# Fitting a minibinder to the HindI endonuclease subunit-like domain

A phenylalanine on one of the target's helices is the landmark of this site, and side chains from the binder's second helix gather around its ring. The target is the Type I restriction enzyme HindI endonuclease subunit-like C-terminal domain-containing protein, and the binder is a three-helix design of 70 residues. Every structure and every shift in binding described here is predicted, with none measured.

Target sequence: MLGQKSAIRPGSIFNRQGGSLFNQRQHNIDFDKLREEFKQTTYKNIEIADLRGFLERKVAQMLAANKTRSDFAQRLREIIDRYNSGGSATEDYHEELMLYLEALSSEAERHTQEGLSEDELELFDLLKKENMTIEENQKVKLAAKSLLIRLLEGQPKVLVQDWFKDGQSKRVVRTTVEQVLHSNLPDSYDRVTFKEKCDNVFELIVGYASEGRKWAA

Starting binder: MTFEELEKIYDALLEDFEEFVKEHPSEESKKFLILMRYAKEAFEETDSDDLAKFALIYSFNRFEELLEAQ

Modelled complex:
């Protein structure tokens, strides 16, 4: 068996030492015994209300930091509602929560993976379209960065005090958004898509500023 | 098992999986590593024996599956 088609698991971690799943010297834990204990169905009865509560808090924090994450809050609500209505078994519910945790954790890391700050990522998410090439993706990232810089550090100053309360000041911000996006978005953005992106960005910025949060000045 | 014992076992499993990801990097293994770290944050914030036990069982089973796929 061993010589040709052995299922000997490789690696130092789980079954490095000829049948043992674990290097006992390093961890002093008998995982084979632990696994047999876990094969019983007792974990099926484990109450994981704490996981739900943690996820609800985390998604609320992440949505407060980036309004484009509303789908995450909706997805969690759907998982919980399905379970509460009897539409999923407890084991399926636990699996759905763990998959949701994976998705949420990946989203928390995404700005680092994309090389963007959280604020830049939020703008990028509004600006991107479906089926972008690698080159288009980079241009849209640069557009998000350019927009952030122009709005926060541009000369003359764009985000003047209480700009969202004054029609002329609002027009200056809107025109600035249009100019930056016109100069930086890929040529593949047609006139309709371009207008939509400008509308979405402007509405986001006005919304935050009116709440006394980001973009207020 | 106590929460402290569960946490110690989970840390050992996490350390071993970190080595697995270094030796066998993949999209799947990297995503699971992130999941394991976030699950640890969850059971630590809640001090929940039940959540720690569930996270340990889930992670142990998943790690075994990934090893067999090698």
């Amino acid at each position: 068996m061993l010589g040709q088609k052995s299922a000997i698991r490789p690696g130092s971690i789980f079954n490095r030492q000829g049948g043992s799943l674990f290097n006992q010297r390093q961890h002093n834990i008998d995982f084979d015994k632990l696994r047999e204990e876990f094969k019983q169905t007792t974990y099926k009865n484990i109450e994981i209300a704490d996981l739900r509560g943690f996820l609800e808090r985390k998604v609320a924090q992440m949505l407060a930091a980036n309004k484009t994450r509303s789908d995450f809050a909706q997805r969690l609500r759907e998982i919980i509602d399905r379970y509460n209505s009897g539409g999923s078994a407890t084991e399926d519910y636990h699996e759905e929560l763990m998959l949701y945790l994976e998705a949420l954790s990946s989203e928390a890391e995404r700005h680092t993976q994309e090389g963007l700050s959280e604020d830049e990522l939020e703008l990028f998410d509004l600006l991107k379209k479906e089926n972008m090439t690698i080159e288009e993706n980079q241009k849209v990232k640069l557009a998000a960065k350019s927009l952030l810089i122009r709005l926060l550090e541009g000369q003359p100053k764009v985000l003047v005090q209480d700009w969202f309360k004054d029609g002329q000041s609002k027009r200056v911000v809107r025109t600035t958004v249009e100019q930056v996006l016109h100069s930086n978005l890929p040529d593949s953005y047609d006139r309709v898509t371009f207008k939509e992106k400008c509308d979405n960005v402007f509405e986001l910025i006005v919304g935050y500023a009116s709440e006394g949060r980001k973009w207020a000045a | 098992m106590t929460f402290e014992e569960l946490e110690k076992i989970y840390d050992a499993l996490l350390e071993d999986f970190e080595e697995f990801v270094k030796e066998h990097p993949s999209e799947e293994s990297k995503k699971f590593l992130i999941l394991m770290r976030y699950a640890k944050e969850a059971f630590e914030e809640t001090d929940s024996d039940d959540l720690a036990k569930f996270a340990l069982i889930y992670s142990f089973n998943r790690f075994e599956e990934l090893l067999e796929a090698q």

Each step changes the template, meaning the best design so far.

## E41G+S48V

With E41G+S48V, predicted affinity is much lower, and the starting design remains the template. There, binder Glu41 lies against target Phe54 and pairs with target Lys58, while binder Ser48, in a loop, hydrogen-bonds to target Asp50. The variant cannot be placed reliably. Neither new residue can make those polar links, and glycine may also loosen helix 2.

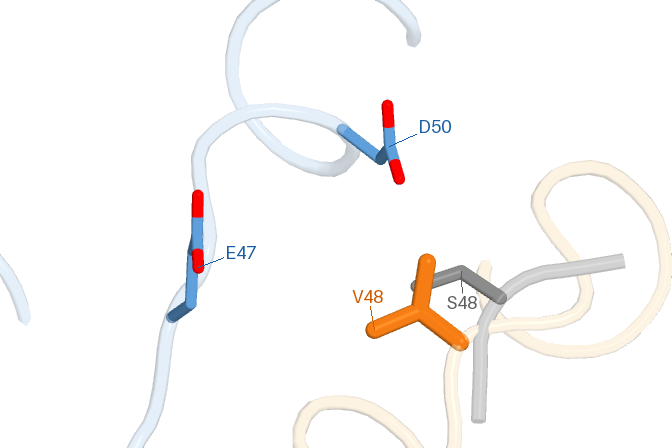
S48V beside target Glu47 and Asp50, with the old side chain gray, the new one orange and target residues blue. Dashes in these pictures mark polar contacts in a single prediction; only those that persist from model to model count as bonds in the text.

## F54M+E64P

F54M+E64P leaves predicted affinity about level, so the template stands. In a shifted pose, binder Met54 keeps the old ring's contacts with target Ile46, Ile48, His94 and Met98, but not Tyr43. Binder Pro64 gives up a salt bridge to target Arg35. New contacts with target Glu47 and Leu34 may compensate.

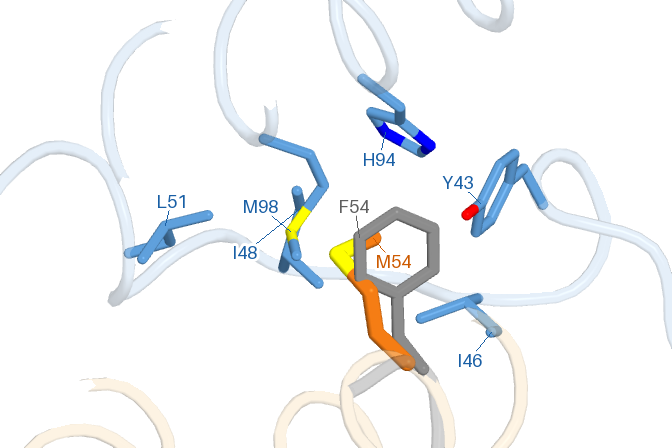
F54M among target Tyr43, Ile46, Ile48, His94 and Met98.

## E15H+D16N

The calculation favors E15H+D16N, which becomes the template. In helix 1, binder position 15 has no lasting target contact before or after. Binder Asp16 rests on target Ile13 and Phe22, whereas its replacement only grazes target Leu21 and Phe31. The gain may be indirect, since binder Ala12 now reaches target Phe31 and binder Leu51 reaches target Ile48.

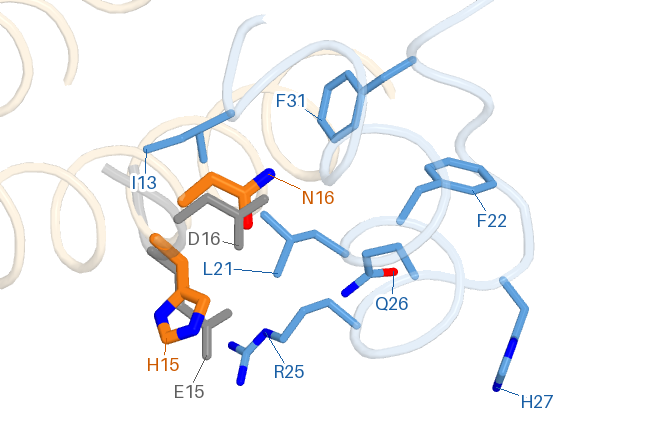
D16N and E15H near target Ile13, Leu21, Phe22 and Phe31.

## I9W+H15Y

The modelled interaction gets much weaker with I9W+H15Y, and both changes are dropped. Binder Trp9 retains target Ile29 and Leu34 and adds Asp30, while binder Tyr15 meets target His27. However, the binder moves, parting its Ala12 from target Phe31 and its Glu64 from target Arg35. The larger rings may buy local contact at the expense of the overall fit.

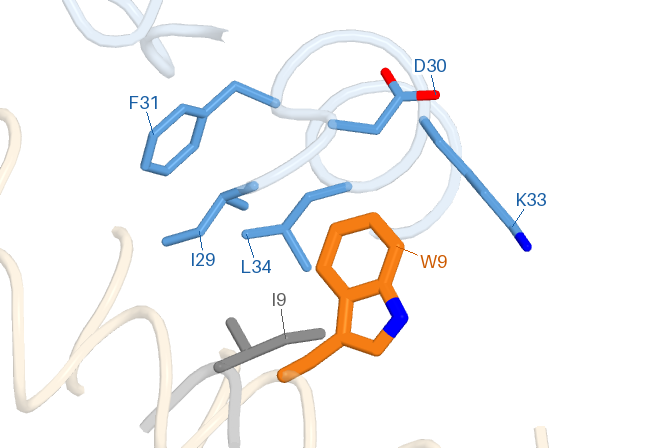
I9W beside target Ile29, Asp30 and Leu34.

## Y38M+F60V

Y38M+F60V gives higher predicted affinity and is carried forward. In helix 2, binder Met38 keeps the tyrosine's contacts with target Lys58, Leu101 and Ser105, and trades Ala108 for Phe54 and Leu104. A flexible nonpolar chain plausibly suits this greasy patch. As the pose shifts, binder position 60 exchanges target Phe14, Arg35 and Phe38 for Phe31. The two contributions cannot be separated.

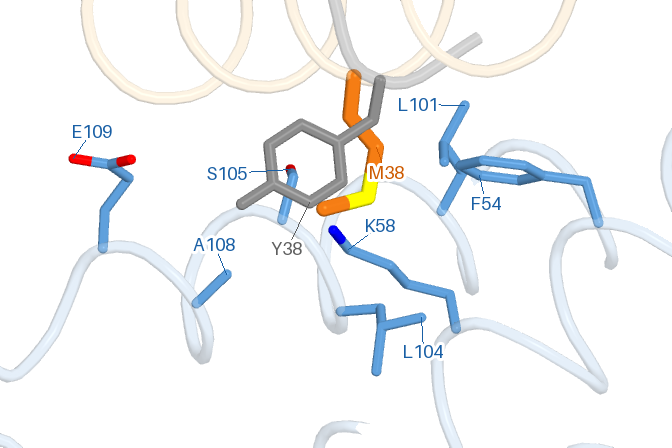
Y38M among target Phe54, Lys58, Leu101, Leu104 and Ser105.

## K53M+Y58R+L67V

K53M+Y58R+L67V is strongly disfavored by the calculation and is set aside. Along helix 3, binder Met53 finds target Phe38, binder Arg58 keeps target Met98 and pairs with Glu95, and binder position 67 moves from target Ile13 to Ile8. Contacts elsewhere come and go, and nothing clearly explains so large a loss.

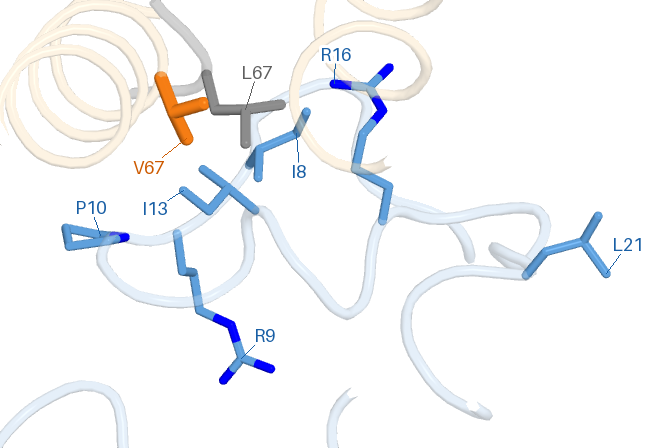
L67V near target Ile8, Ile13 and Leu21.

## I34V+E41Y

Predicted affinity is far lower for I34V+E41Y, so the template is unchanged. Binder Val34 touches target Ser105 and Glu109, as isoleucine does. Binder Tyr41 still lies on target Phe54 but cannot form the salt bridge to Lys58. The pose shifts, and binder Glu45 loses its own bridge to target Arg57. The missing charge pairs are the likeliest cause.

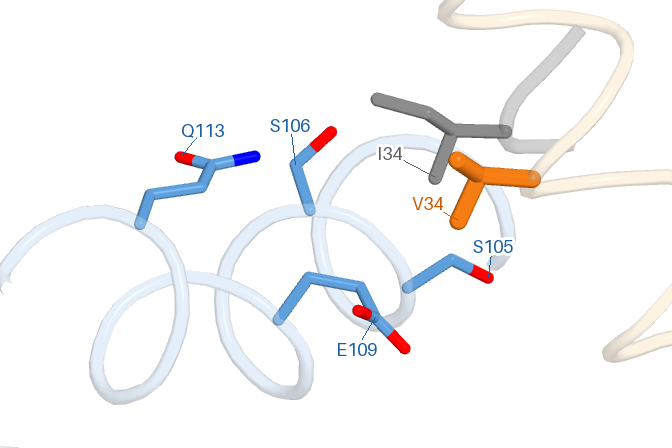
I34V beside target Ser105 and Glu109.

## D50T+Y58L

D50T+Y58L makes the modelled interaction much weaker and is discarded. In the template, binder Asp50 sits against target Tyr43, Ile46 and Glu47, and binder Tyr58 covers target Met98. Threonine would relieve the repulsion from target Glu47, but the variant has no dependable pose in which to trace either change.

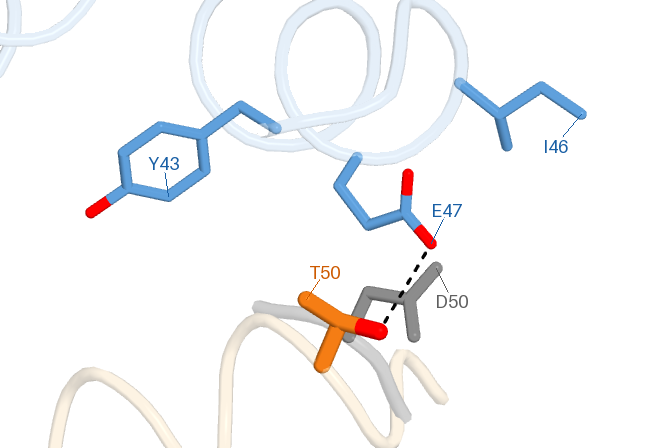
D50T with target Tyr43, Ile46 and Glu47.

## L13M+K53R+F54M

The calculation heavily disfavors L13M+K53R+F54M, and the template stays. Binder position 13 lets go of target Phe22, while binder Arg53 reaches target Phe38. In the altered pose, binder Met54 keeps target Met98 but swaps Phe38, Glu47 and His94 for Ile46 and Ile48. F54M is tolerated alongside E64P, so its companions or the newer template probably matter.

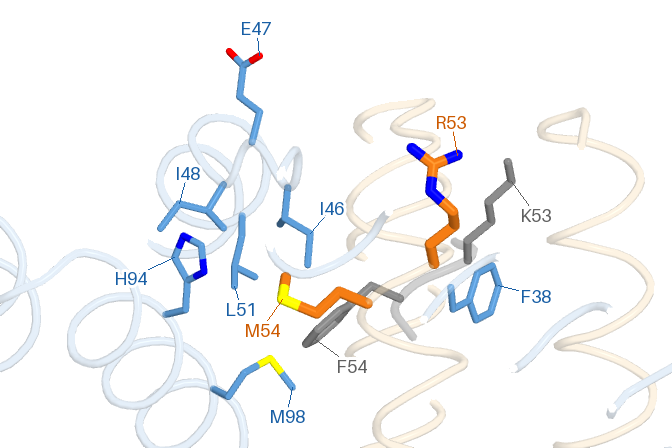
F54M and K53R near target Phe38, Ile46, Ile48 and Met98.

## L35F+F54Y

With L35F+F54Y the modelled interaction gets stronger, giving a new template. Binder Phe35 keeps the leucine's contacts with target Leu101 and Glu102 and extends to Met98. Binder Tyr54 lies against target Ile48, His94 and Met98, and binder Tyr58 gains a hydrogen bond to target Glu102. Surrounding the target methionine with aromatic rings, which pack well against sulfur, may explain the pair's advantage.

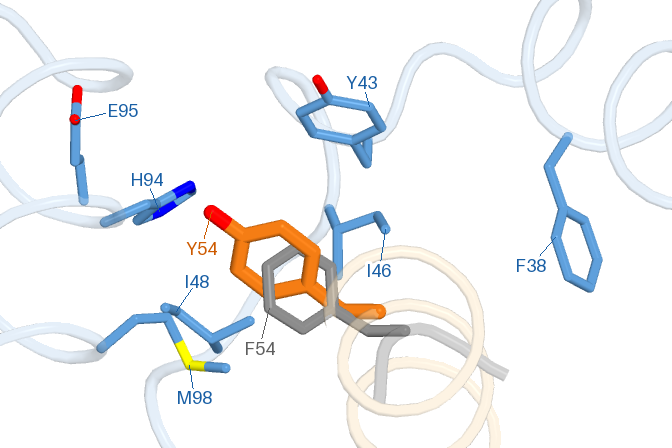
F54Y among target Tyr43, Ile48, His94 and Met98.

## I34V+F63W

I34V+F63W makes little difference to predicted affinity and is not kept. Binder Val34 retains target Ser105 and Glu109, and binder Trp63 retains target Ile13 and Leu21. Because valine is tolerated here, E41Y looks the more likely source of the loss with I34V+E41Y.

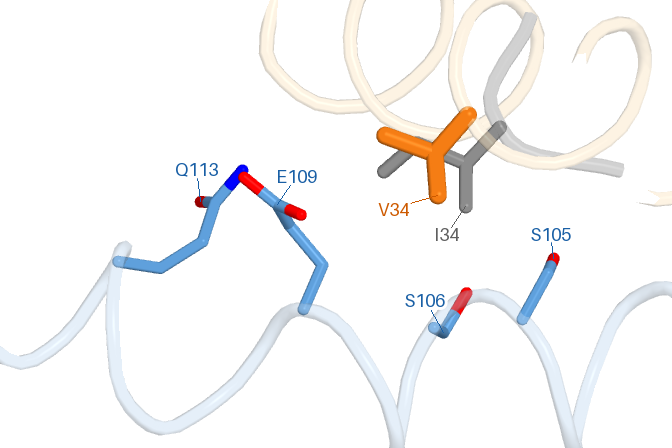
I34V near target Ser105, Ser106, Glu109 and Gln113.

## Y58M+F63A

For Y58M+F63A, predicted affinity is much lower, and the template holds. The changes remove binder Tyr58, which covers target Met98 and hydrogen-bonds to Glu102, and binder Phe63, which rests on target Ile13 and Leu21. No trustworthy pose emerges. Arginine, leucine and methionine at binder position 58 all accompany large losses, suggesting that the tyrosine matters, though it is never changed alone.

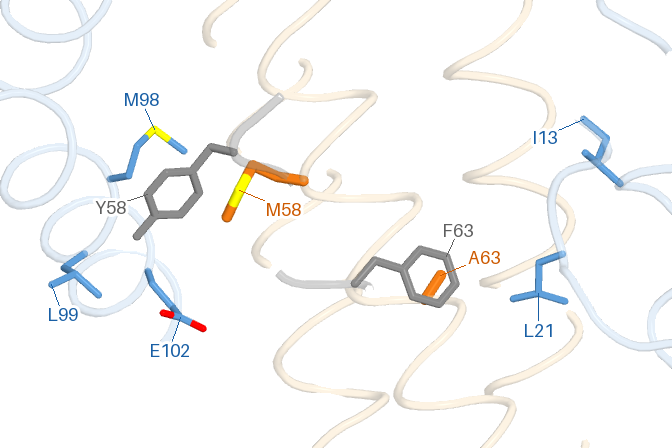
Y58M and F63A with target Ile13, Leu21, Met98 and Glu102.

## F35M+M38S

The modelled interaction gets weaker with F35M+M38S, and neither change is retained. Binder Met35 touches the same residues as the phenylalanine. Binder Ser38 keeps target Leu101 and hydrogen-bonds to Ser105, but no longer reaches target Phe54 or Lys58. Binder Tyr58 also loses its hydrogen bond. The new polar link seems a poor return for the nonpolar surface given up.

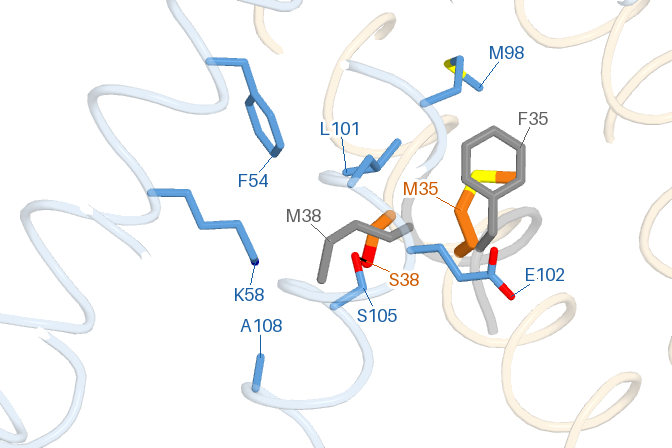
M38S and F35M near target Phe54, Met98, Leu101 and Ser105.

## A12E+L67E

The calculation is about indifferent to A12E+L67E, so the template stays. Binder Ala12 contacts target Phe22 and His27, and binder Leu67 lies along the target stretch around Ile13. The glutamates merely brush the target, at Arg25 and Gln26 and at Ser20 and Leu21 respectively, suggesting that the original contacts contribute little.

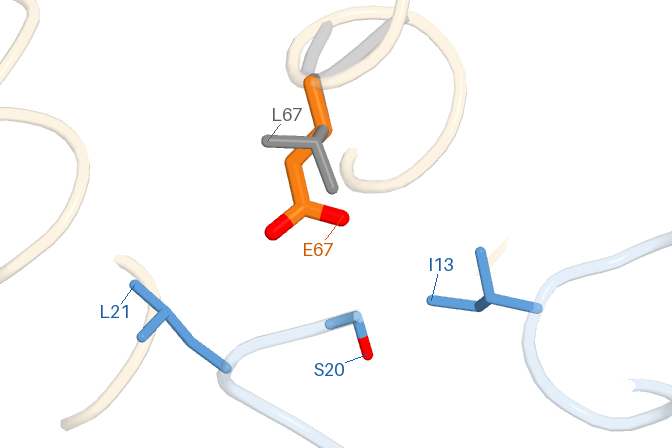
L67E near target Ile13, Ser20 and Leu21, with the old binder laid onto the new pose.

## K31E+F63M

Predicted affinity is essentially unchanged by K31E+F63M, which is not adopted. Binder position 31 only skims target Ser106 with either charge. Binder Met63 keeps target Ile13 and loses Leu21, so an aromatic ring appears optional there.

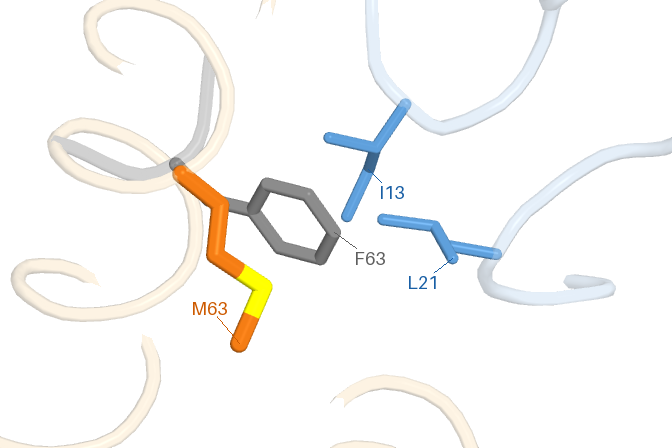
F63M beside target Ile13 and Leu21.

## F20E+D50E

F20E+D50E leaves the modelled interaction much as it is, and the template stands. Binder position 20 loses only a glancing touch on target Leu21. Binder Glu50 keeps target Ile46, and its longer chain reaches target Glu47. Binder Asn16 loses a hydrogen bond to the backbone of target Leu21 with no evident net cost.

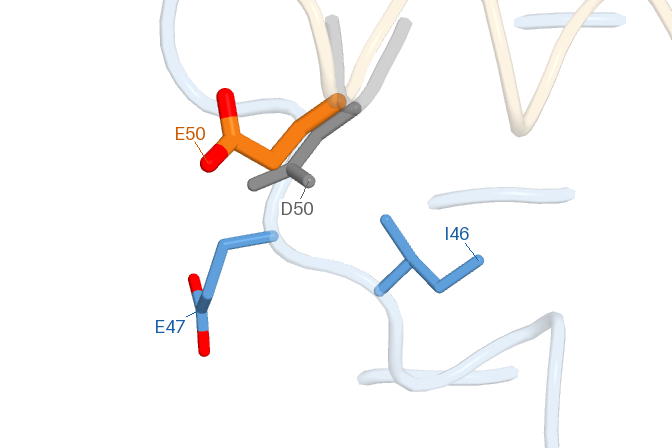
D50E beside target Ile46 and Glu47.

## N16D+A55L+V60F

N16D+A55L+V60F is favored by the calculation and becomes the template. In a shifted pose, binder Asp16 hydrogen-bonds to target His27, and binder Phe60 spans target Phe31, Arg35 and Phe38, leaving Ile13 and Phe14. Binder Leu55 reaches target Met98, which alanine does not, while binder Phe35 slips off it. Fuller nonpolar packing may help, but no change is isolated. The changes at binder positions 16 and 60 reverse parts of earlier favored steps, so their value may depend on context.

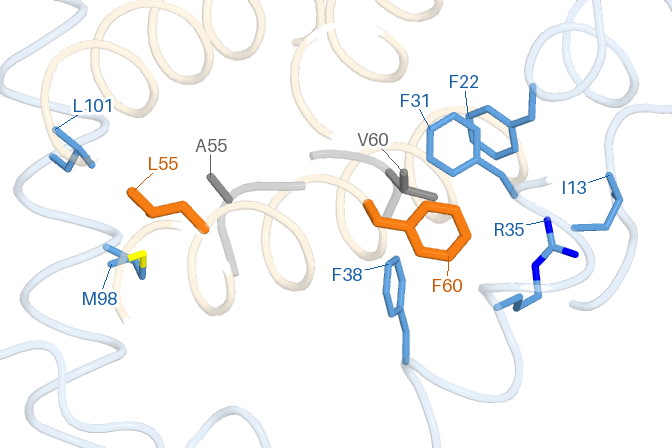
V60F and A55L near target Phe31, Arg35, Phe38 and Met98.

## E15H+L35F+Y38M+F54Y+A55L

These net changes give the best design of the run, with a confidently modelled interface and much higher predicted affinity than the start.

Final binder: MTFEELEKIYDALLHDFEEFVKEHPSEESKKFLIFMRMAKEAFEETDSDDLAKYLLIYSFNRFEELLEAQ

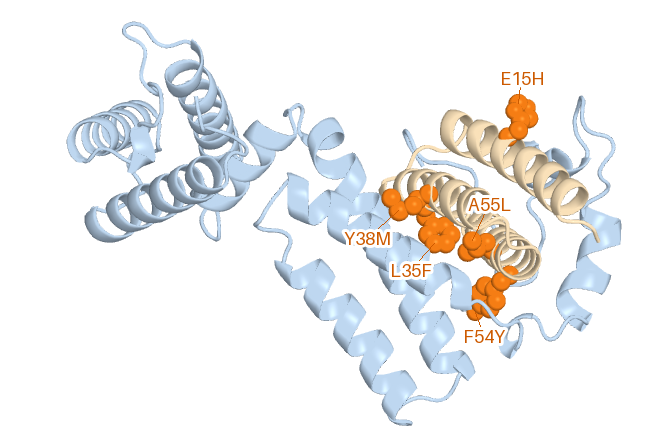
The final complex, with the target pale blue, the binder pale orange and side chains that differ from the start as orange spheres.

## What the target wants

The predictions favor nonpolar packing from binder helices 2 and 3. On helix 2, that means an aromatic ring at 35 against target Leu101 and a flexible hydrophobic chain at 38 between target Phe54 and Leu104. On helix 3, binder Tyr54, Leu55 and Tyr58 surround target Met98, while binder Leu56, Ile57 and Phe60 cover target Phe38. The favored designs also keep an acid at binder position 41 for target Lys58 and a serine at binder position 48 for target Asp50.

Binder positions 12, 20, 31 and 67 appear to accept glutamate, position 34 valine, and position 63 other large nonpolar residues. Because the changes come in groups, the warnings are inferences too: the predictions argue against removing the binder's Glu41 or Tyr58, shrinking its Met38 to a small polar residue, or crowding its positions 9 and 15 with large rings.